# Nanobody design against a Xenorhabdus peptidase C39 domain-containing protein

Target, the peptidase C39 domain-containing protein: MSDNLLAGLVLIAGYHGVNLDSQMIKQRFCDENGNVGVTQCLLAAKKNALYARVVKKKIERLKYIQLPALILNKDKSFFILLRAEEDKFLIYDIENKNTKVIDKEKFCNIYTEELLMVSSPKSQGASML

Starting nanobody (both chains numbered sequentially, with no antibody scheme): EVQLVESGGGLVQAGGSLRLSCAASGFITRDDYFYWYRQAPGKEREWVAAIDVFFFTKYADSVKGRFTISRDNSKNTVYLQMNSLKPEDTAVYYCNVKDYRNLEDVTEYWGQGTQVTVSS

Here is the predicted structure of the unmutated complex.
């Protein structure tokens, strides 16, 4: 579980042009038990000039937020949300390295309404999108 | 809408190398998946390689270690570097993209293909 969270952060950072060293993060930011959870990922992001925060967002709001983001699933796993539309969601399964389009009903069954939003000053100033 | 143009095919001797290119036009998205497929005479089209939004690559077993897919988002171009070519690699190579810009109607686009012929 924690490996998928850190792996997801590294992928989103790379999407923004920021190269995170997952081994260094595991060494420097683990908790007392050697785990890299959400708190440790927030600290690691801050130290690498990324803006990351945990937020609660209802499904209807996801089409308005900055993506990609890490969504927390009900089974405590994480997916990357790449795109959100009214009734369709593009998600990336980090463990299996595949992308799927799922409808709103299926997304509702997995999404906790919690997510980790990640952004970078680089991408915020680079795109006209 | 999206047009794909493959190039770089040709005749090469066994053990040689070729680099295929697939230039995409129409629009740019970082979320698209790019694929290479090939079709030998009398055979069904088969998947060769894929590269995803995070640049992870996957390969068919028959080409693993010899072929490398890459992408350059600034040029909307996908490449297939083919090394240590064998006569059984002879085929028409096709570029394919899945366009996720409209999730209600995910569309696949195909190029016209480029011929690769490997002589012994």
């Amino acid at each position: 579980m924690s490996d998928n969270l850190l792996a997801g952060l590294v992928l989103i950072a790379g999407y923004h042009g920021v190269n995170l060293d997952s081994q260094m993060i595991k060494q420097r930011f683990c908790d007392e038990n050697g785990n890299v959870g959400v708190t440790q990922c927030l600290l690691a992001a801050k130290k690498n000039a990324l803006y990351a925060r945990v937020v609660k967002k209802k499904i209807e709001r996801l089409k308005y937020i900055q993506l990609p983001a890490l969504i927390l699933n009900k089974d405590k796993s994480f997916f990357i949300l790449l795109r959100a539309e009214e009734d369709k969601f593009l998600i990336y399964d980090i463990e299996n390295k595949n992308t799927k389009v799922i409808d709103k009903e299926k997304f509702c069954n997995i999404y906790t309404e919690e997510l980790l939003m990640v952004s970078s000053p680089k991408s915020q100033g680079a795109s006209m999108l | 809408e999206v047009q794909l143009v493959e190039s770089g095919g040709g005749l090469v001797q066994a053990g040689g190398s070729l680099r295929l290119s697939c230039a995409a036009s129409g629009f740019i998205t970082r979320d698209d998946y790019f694929y290479w497929y090939r079709q030998a005479p009398g055979k069904e089209r088969e998947w060769v390689a894929a590269i995803d939004v995070f640049f992870f690559t996957k390969y068919a077993d028959s080409v693993k270690g010899r072929f490398t897919i890459s992408r350059d988002n600034s040029k909307n171009t996908v490449y297939l570097q083919m090394n240590s070519l064998k006569p059984e690699d002879t085929a028409v190579y096709y570029c394919n993209v899945k366009d996720y810009r409209n999730l209600e109607d995910v569309t696949e686009y195909w190029g016209q293909g480029t011929q690769v012929t490997v002589s012994s």

All structures and outcomes here were predicted by a model, and none was measured in an experiment.

Trial 1. The binder received T29E and Y33N in CDR1. T29 had only grazed target R83, while Y33 had packed against and hydrogen-bonded to target T99. The pair was a predicted gain and became the working design. N33 kept the hydrogen bond, E29 still only grazed R83, and binder K58 now packed against target K97. An aromatic ring at 33 was apparently dispensable.

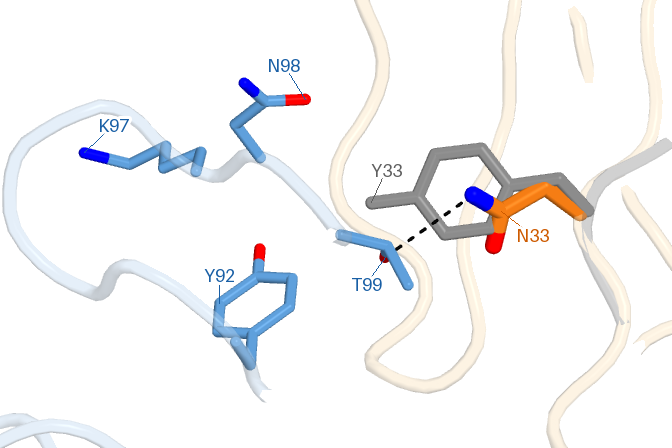
Y33N beside target Y92, K97 and T99, with the old side chain gray, the new one orange and target residues blue. Here and below, any dashes link polar atoms that lie close in one sampled model; the discussion ignores those that don't recur across predictions.

Trial 2. N33T, K58Y, R101Y and E104R were tried together. N33 had bonded to target T99, and K58 to the backbone of target N96 and K97. In CDR3, R101 had brushed target R83 and E85, and E104 had sat near the like charge of target D87. The set was a large predicted loss and was dropped. R104 formed a salt bridge with D87 and Y101 a backbone hydrogen bond to R83, but the bonds to T99 and N96 disappeared. No single cause could be separated out.

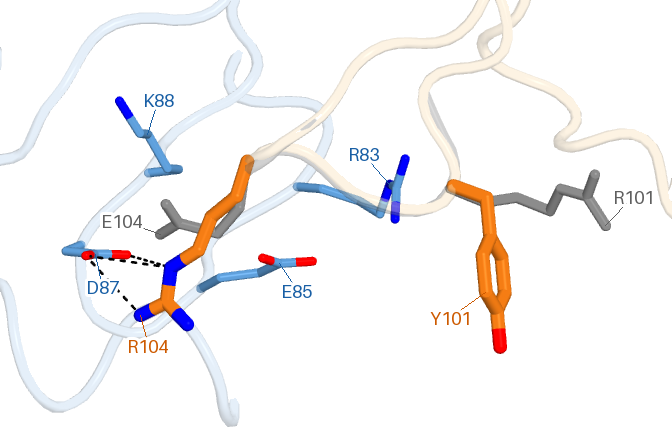
E104R and R101Y with target R83, E85, D87 and K88.

Trial 3. L103V and V106F altered CDR3. L103 had packed against target E85, K88, F89, L90 and V101, whereas V106 had hardly reached V101. The variant was far inferior by the score. V103 retained most of the neighbors, and F106 made no stable contact. The shorter valine may have filled the site less well, though the contacts hardly explained so large a drop.

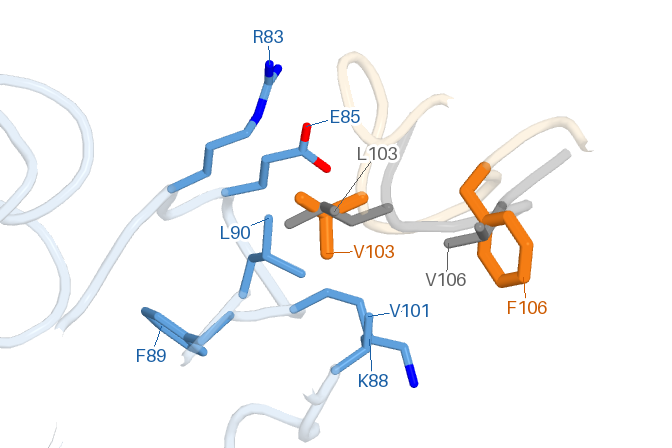
L103V and V106F with target K88, F89, L90 and V101.

Trial 4. N102S replaced a residue that skimmed target E85, and L103Y put a ring in place of the well-packed leucine. Together they were predicted to impair binding severely. Y103 packed only against target K88, and binder N33 and K58 lost contacts with target T99 and K97. Tyrosine was probably too bulky for the site and shifted the binder.

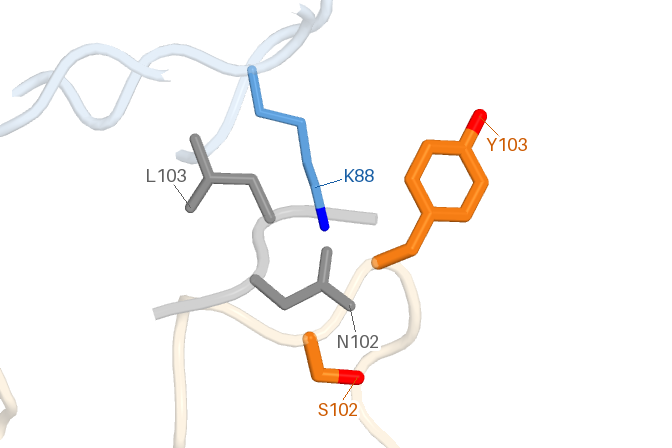
L103Y and N102S near target K88, with the old binder laid onto the new pose.

Trial 5. The mutations were D52Y in CDR2 and Y100P in CDR3. D52 had hydrogen-bonded to target Y92. Y100 had lain against target L90, T99 and V101, with its backbone bonded to target R83. A large predicted loss followed, and the binder could not be placed reliably. Either mutation could have been responsible: tyrosine is much larger than aspartate, and proline lacks both an aromatic ring and a backbone NH.

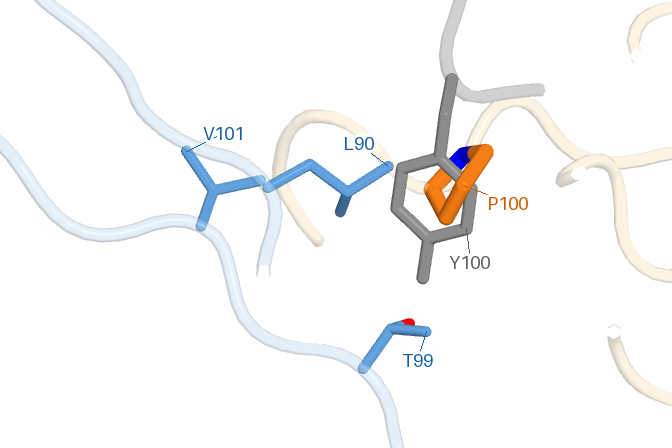
Y100P with target L90, T99 and V101.

Trial 6. D31L was combined with E104R. D31 had made only faint contact with target Y15, L82, R83 and L90, and E104 had lain against target K88, close to the acidic D87. The result was superior by the score and became the working design. L31 packed against L82 and L90, and R104 formed a salt bridge with D87, although binder Y100 lost its backbone bond to R83. Both mutations plausibly helped, one matching a hydrophobic surface and the other turning repulsion into attraction.

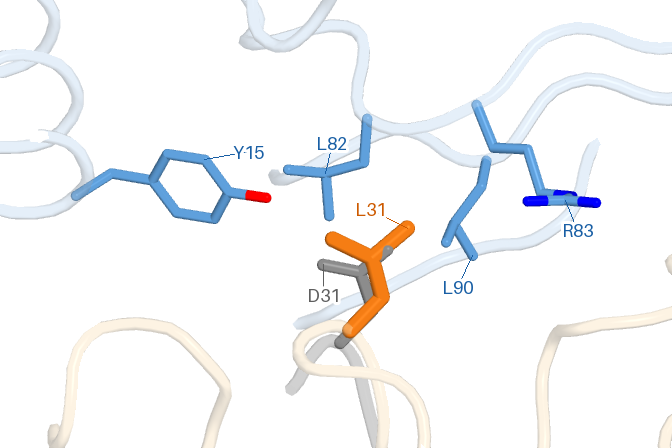
D31L with target Y15, L82, R83 and L90.

Trial 7. Next came F56M and R101K. F56 had rested on target L11, Y92 and K97, and the backbone of R101 had bonded to target R83. Predicted binding was essentially unchanged, and the working design stayed. M56 still reached L11 and K97, and K101 kept the bond, as might be expected of a contact made through the backbone.

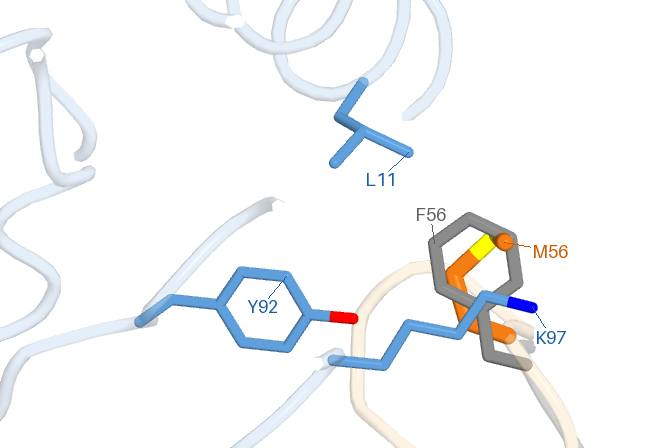
F56M with target L11, Y92 and K97.

Trial 8. This trial combined N33T, F56Y, D99N and R101Y. N33 had bonded to target T99, F56 had touched target L11, Y92 and K97, D99 had had no stable contact, and R101 had bonded to target R83. The set was predicted to improve binding and was carried forward. T33 and Y101 touched the target only lightly, and Y56 packed against K97 alone. Elsewhere, binder V53 gained contact with Y92 and Y100 regained its bond to R83, while L103 lost a backbone bond to target E85. The contacts did not clearly explain the gain. With N33T, R101Y and E104R now all accepted, K58Y became the main suspect for trial 2.

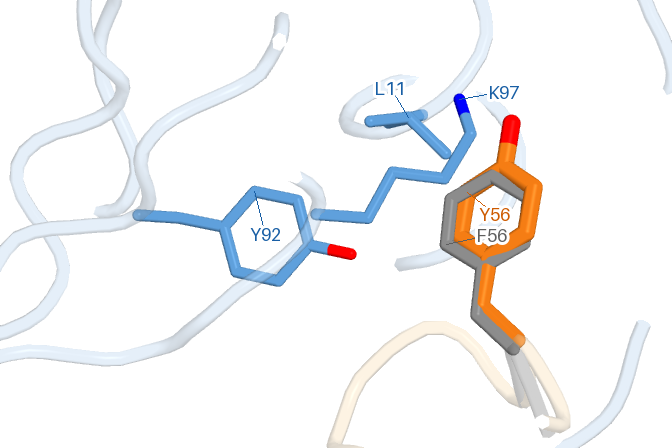
F56Y with target L11, Y92 and K97.

Trial 9. R30G and R104Q replaced two arginines. R30 had packed against target Y15 and bonded to its backbone, and R104 had paired with target D87. This was a predicted loss. G30 made no stable contact, binder V53 and F54 also came off Y15, and Q104 traded the salt bridge for a hydrogen bond. R30 may have helped hold CDR2 against that target helix, though the lost charge at 104 could also have contributed.

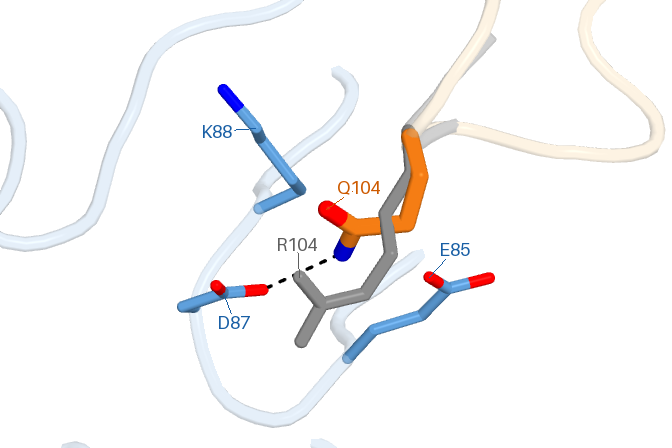
R104Q with target E85, D87 and K88.

Trial 10. T33S, Y56F, Y100R and L103I were introduced at once. T33 had grazed target T99, Y56 had touched target K97, and L103 had occupied its site between target K88, L90 and V101. Y100 had covered L90, T99 and V101 and bonded to R83 and the T99 backbone. By the score, the variant was far inferior. F56 regained target L11 and Y92 and I103 stayed well packed, but S33 lost touch and R100 gave up T99 and V101. The loss of the flat ring at 100 seemed the likeliest cause.

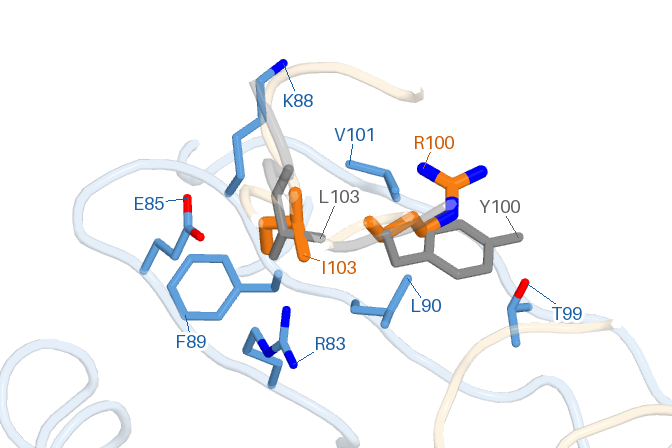
L103I and Y100R with target K88, L90, T99 and V101.

Trial 11. Y100S and Y101W changed adjacent tyrosines, the first spread over target L90, T99 and V101 and the second just brushing target R83. The predicted loss was large. W101 packed against target L82, R83 and L90, but S100 scarcely reached L90. Added bulk next door apparently could not replace the ring at 100.

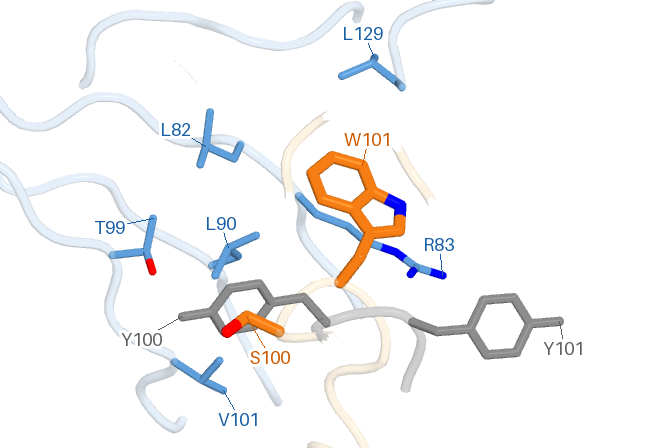
Y100S and Y101W with target L82, R83, L90, T99 and V101.

Trial 12. Y56R was paired with R104K. Y56 had leaned on target K97, and R104 had held the salt bridge to target D87. The score hardly moved, and neither mutation was kept. R56 touched target L11 and bonded to Y92 and the I94 backbone, but sat near the like charge of K97. K104 lost the salt bridge. Gains at 56 may have offset losses at 104.

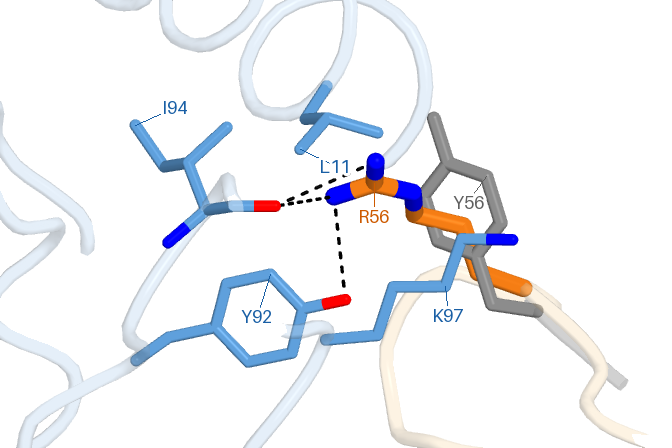
Y56R with target L11, Y92, I94 and K97.

Trial 13. F54L and F55E were made in CDR2. F54 had nestled among target L11, Y15, I80, L82 and Y92, while F55 had had no stable contact. They were predicted to impair binding greatly. L54 no longer reached I80 or L82, binder L31 and V53 lost packing, and E55 made no stable contact either. Leucine probably underfilled this hydrophobic pocket, although an effect of the new charge could not be excluded.

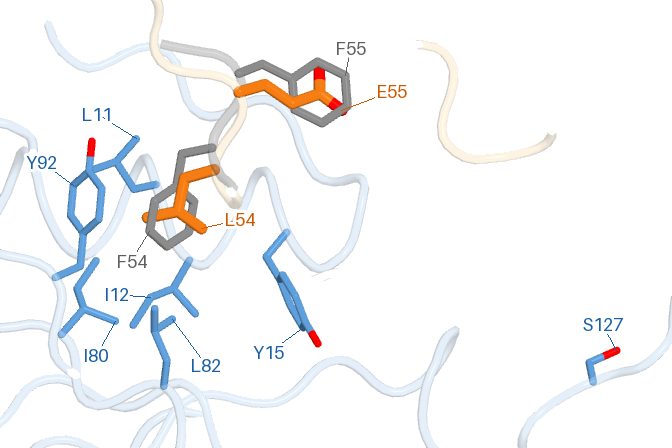
F54L and F55E with target L11, Y15, I80, L82 and Y92.

Trial 14. Y101H and L103I were tested together. Y101 had grazed target R83, and L103 had packed against target R83, E85, K88, L90 and V101. There was no clear predicted gain or loss, so the working design stayed. H101 bonded to R83 through its backbone, and I103 exchanged V101 for target F89. The apparent tolerance of a same-sized aliphatic residue at 103 pointed further toward Y100R as the problem in trial 10.

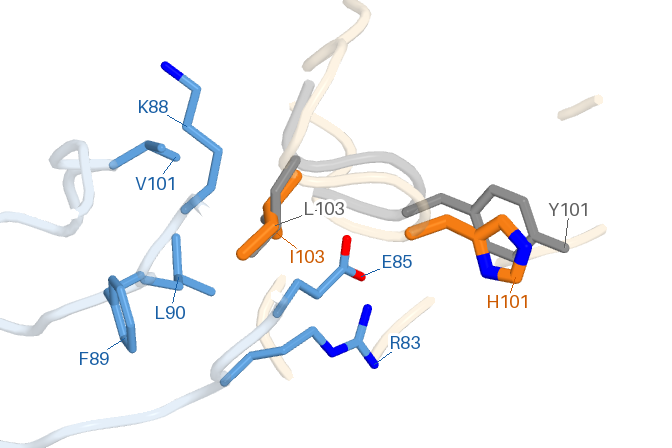
L103I and Y101H with target R83, K88, F89, L90 and V101.

Trial 15. E29W and F54W added two tryptophans. E29 had by now formed a salt bridge with target R83, and F54 had filled the pocket beside target Y15. The outcome was a large predicted loss. W29 packed against R83 without the charge pairing. W54 lost Y15, and binder D52 and V53 lost packing against target Y92. The larger ring may have pried CDR2 away, which with trial 13 suggested a pocket sized for phenylalanine.

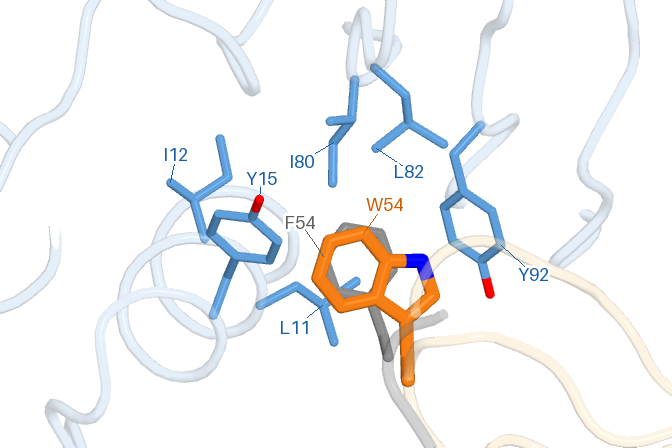
F54W with target L11, Y15, I80, L82 and Y92.

Trial 16. E29T restored the starting residue in place of the glutamate paired with target R83, and E108H changed a CDR3 residue with no stable contact. The pair was superior by the score and became the working design. T29 only grazed R83, and H108 made no stable contact. These contacts did not account for the gain, but the salt bridge at 29 appeared dispensable.

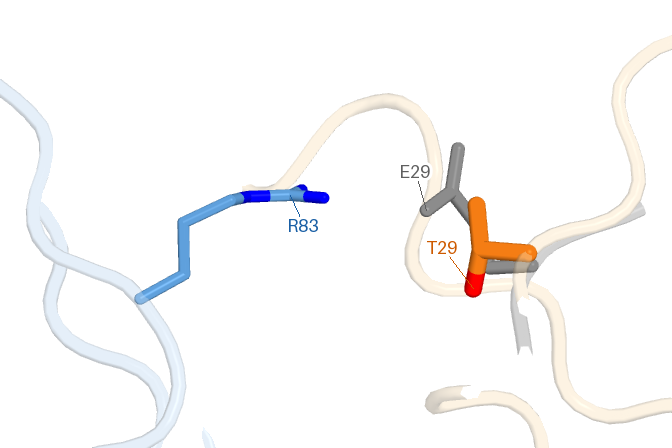
E29T beside target R83.

Trial 17. D52S and L103K replaced the aspartate bonded to target Y92 and the leucine packed against target K88, L90 and V101. Binding was predicted to be badly impaired, and no reliable binding position emerged. Serine may have been too short to hold Y92, and lysine would have brought a charge into a partly hydrophobic site next to K88.

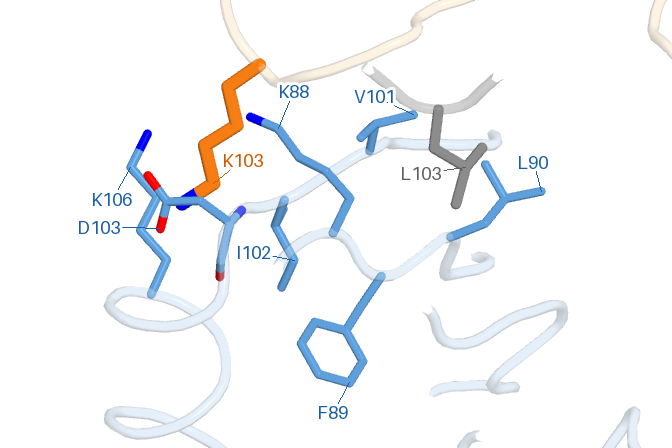
L103K near target K88, F89, L90 and V101, with the variant laid onto the earlier design's pose.

The best design overall came from trial 16 and carried D31L, Y33T, F56Y, D99N, R101Y, E104R and E108H. It was far superior to the start by the score, with a confidently predicted interface.

Final nanobody: EVQLVESGGGLVQAGGSLRLSCAASGFITRLDTFYWYRQAPGKEREWVAAIDVFFYTKYADSVKGRFTISRDNSKNTVYLQMNSLKPEDTAVYYCNVKNYYNLRDVTHYWGQGTQVTVSS

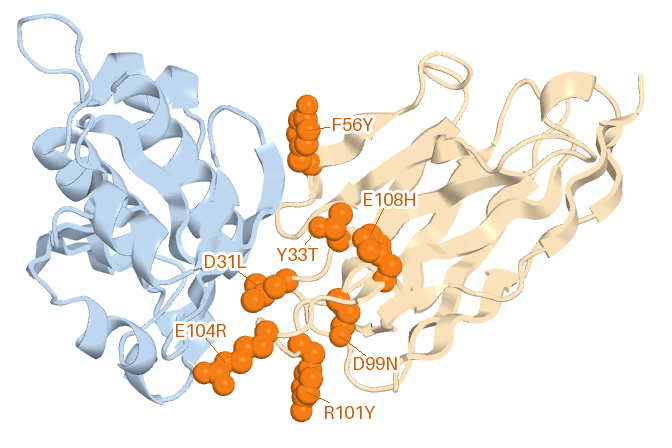
The whole final complex, with the target pale blue, the binder pale orange and side chains that differ from the start as orange spheres.

Because mutations always came in groups, the preferences at single positions are inferences. The predictions favored three hydrophobic anchors on the binder: phenylalanine at 54 in the pocket of target L11, Y15, I80, L82 and Y92; tyrosine at 100 across target L90, T99 and V101; and leucine, or possibly isoleucine, at 103 beside target K88 and L90. Around these, they favored binder R30 and V53 against target Y15, L31 against target L82 and L90, D52 bonded to target Y92, and R104 opposite target D87. Binder positions 33, 56 and 101 accepted varied side chains. They argued against shrinking or enlarging the anchors, putting a charge at 100 or 103, placing an acid at 104, replacing D52 and, more tentatively, introducing tyrosine at 58.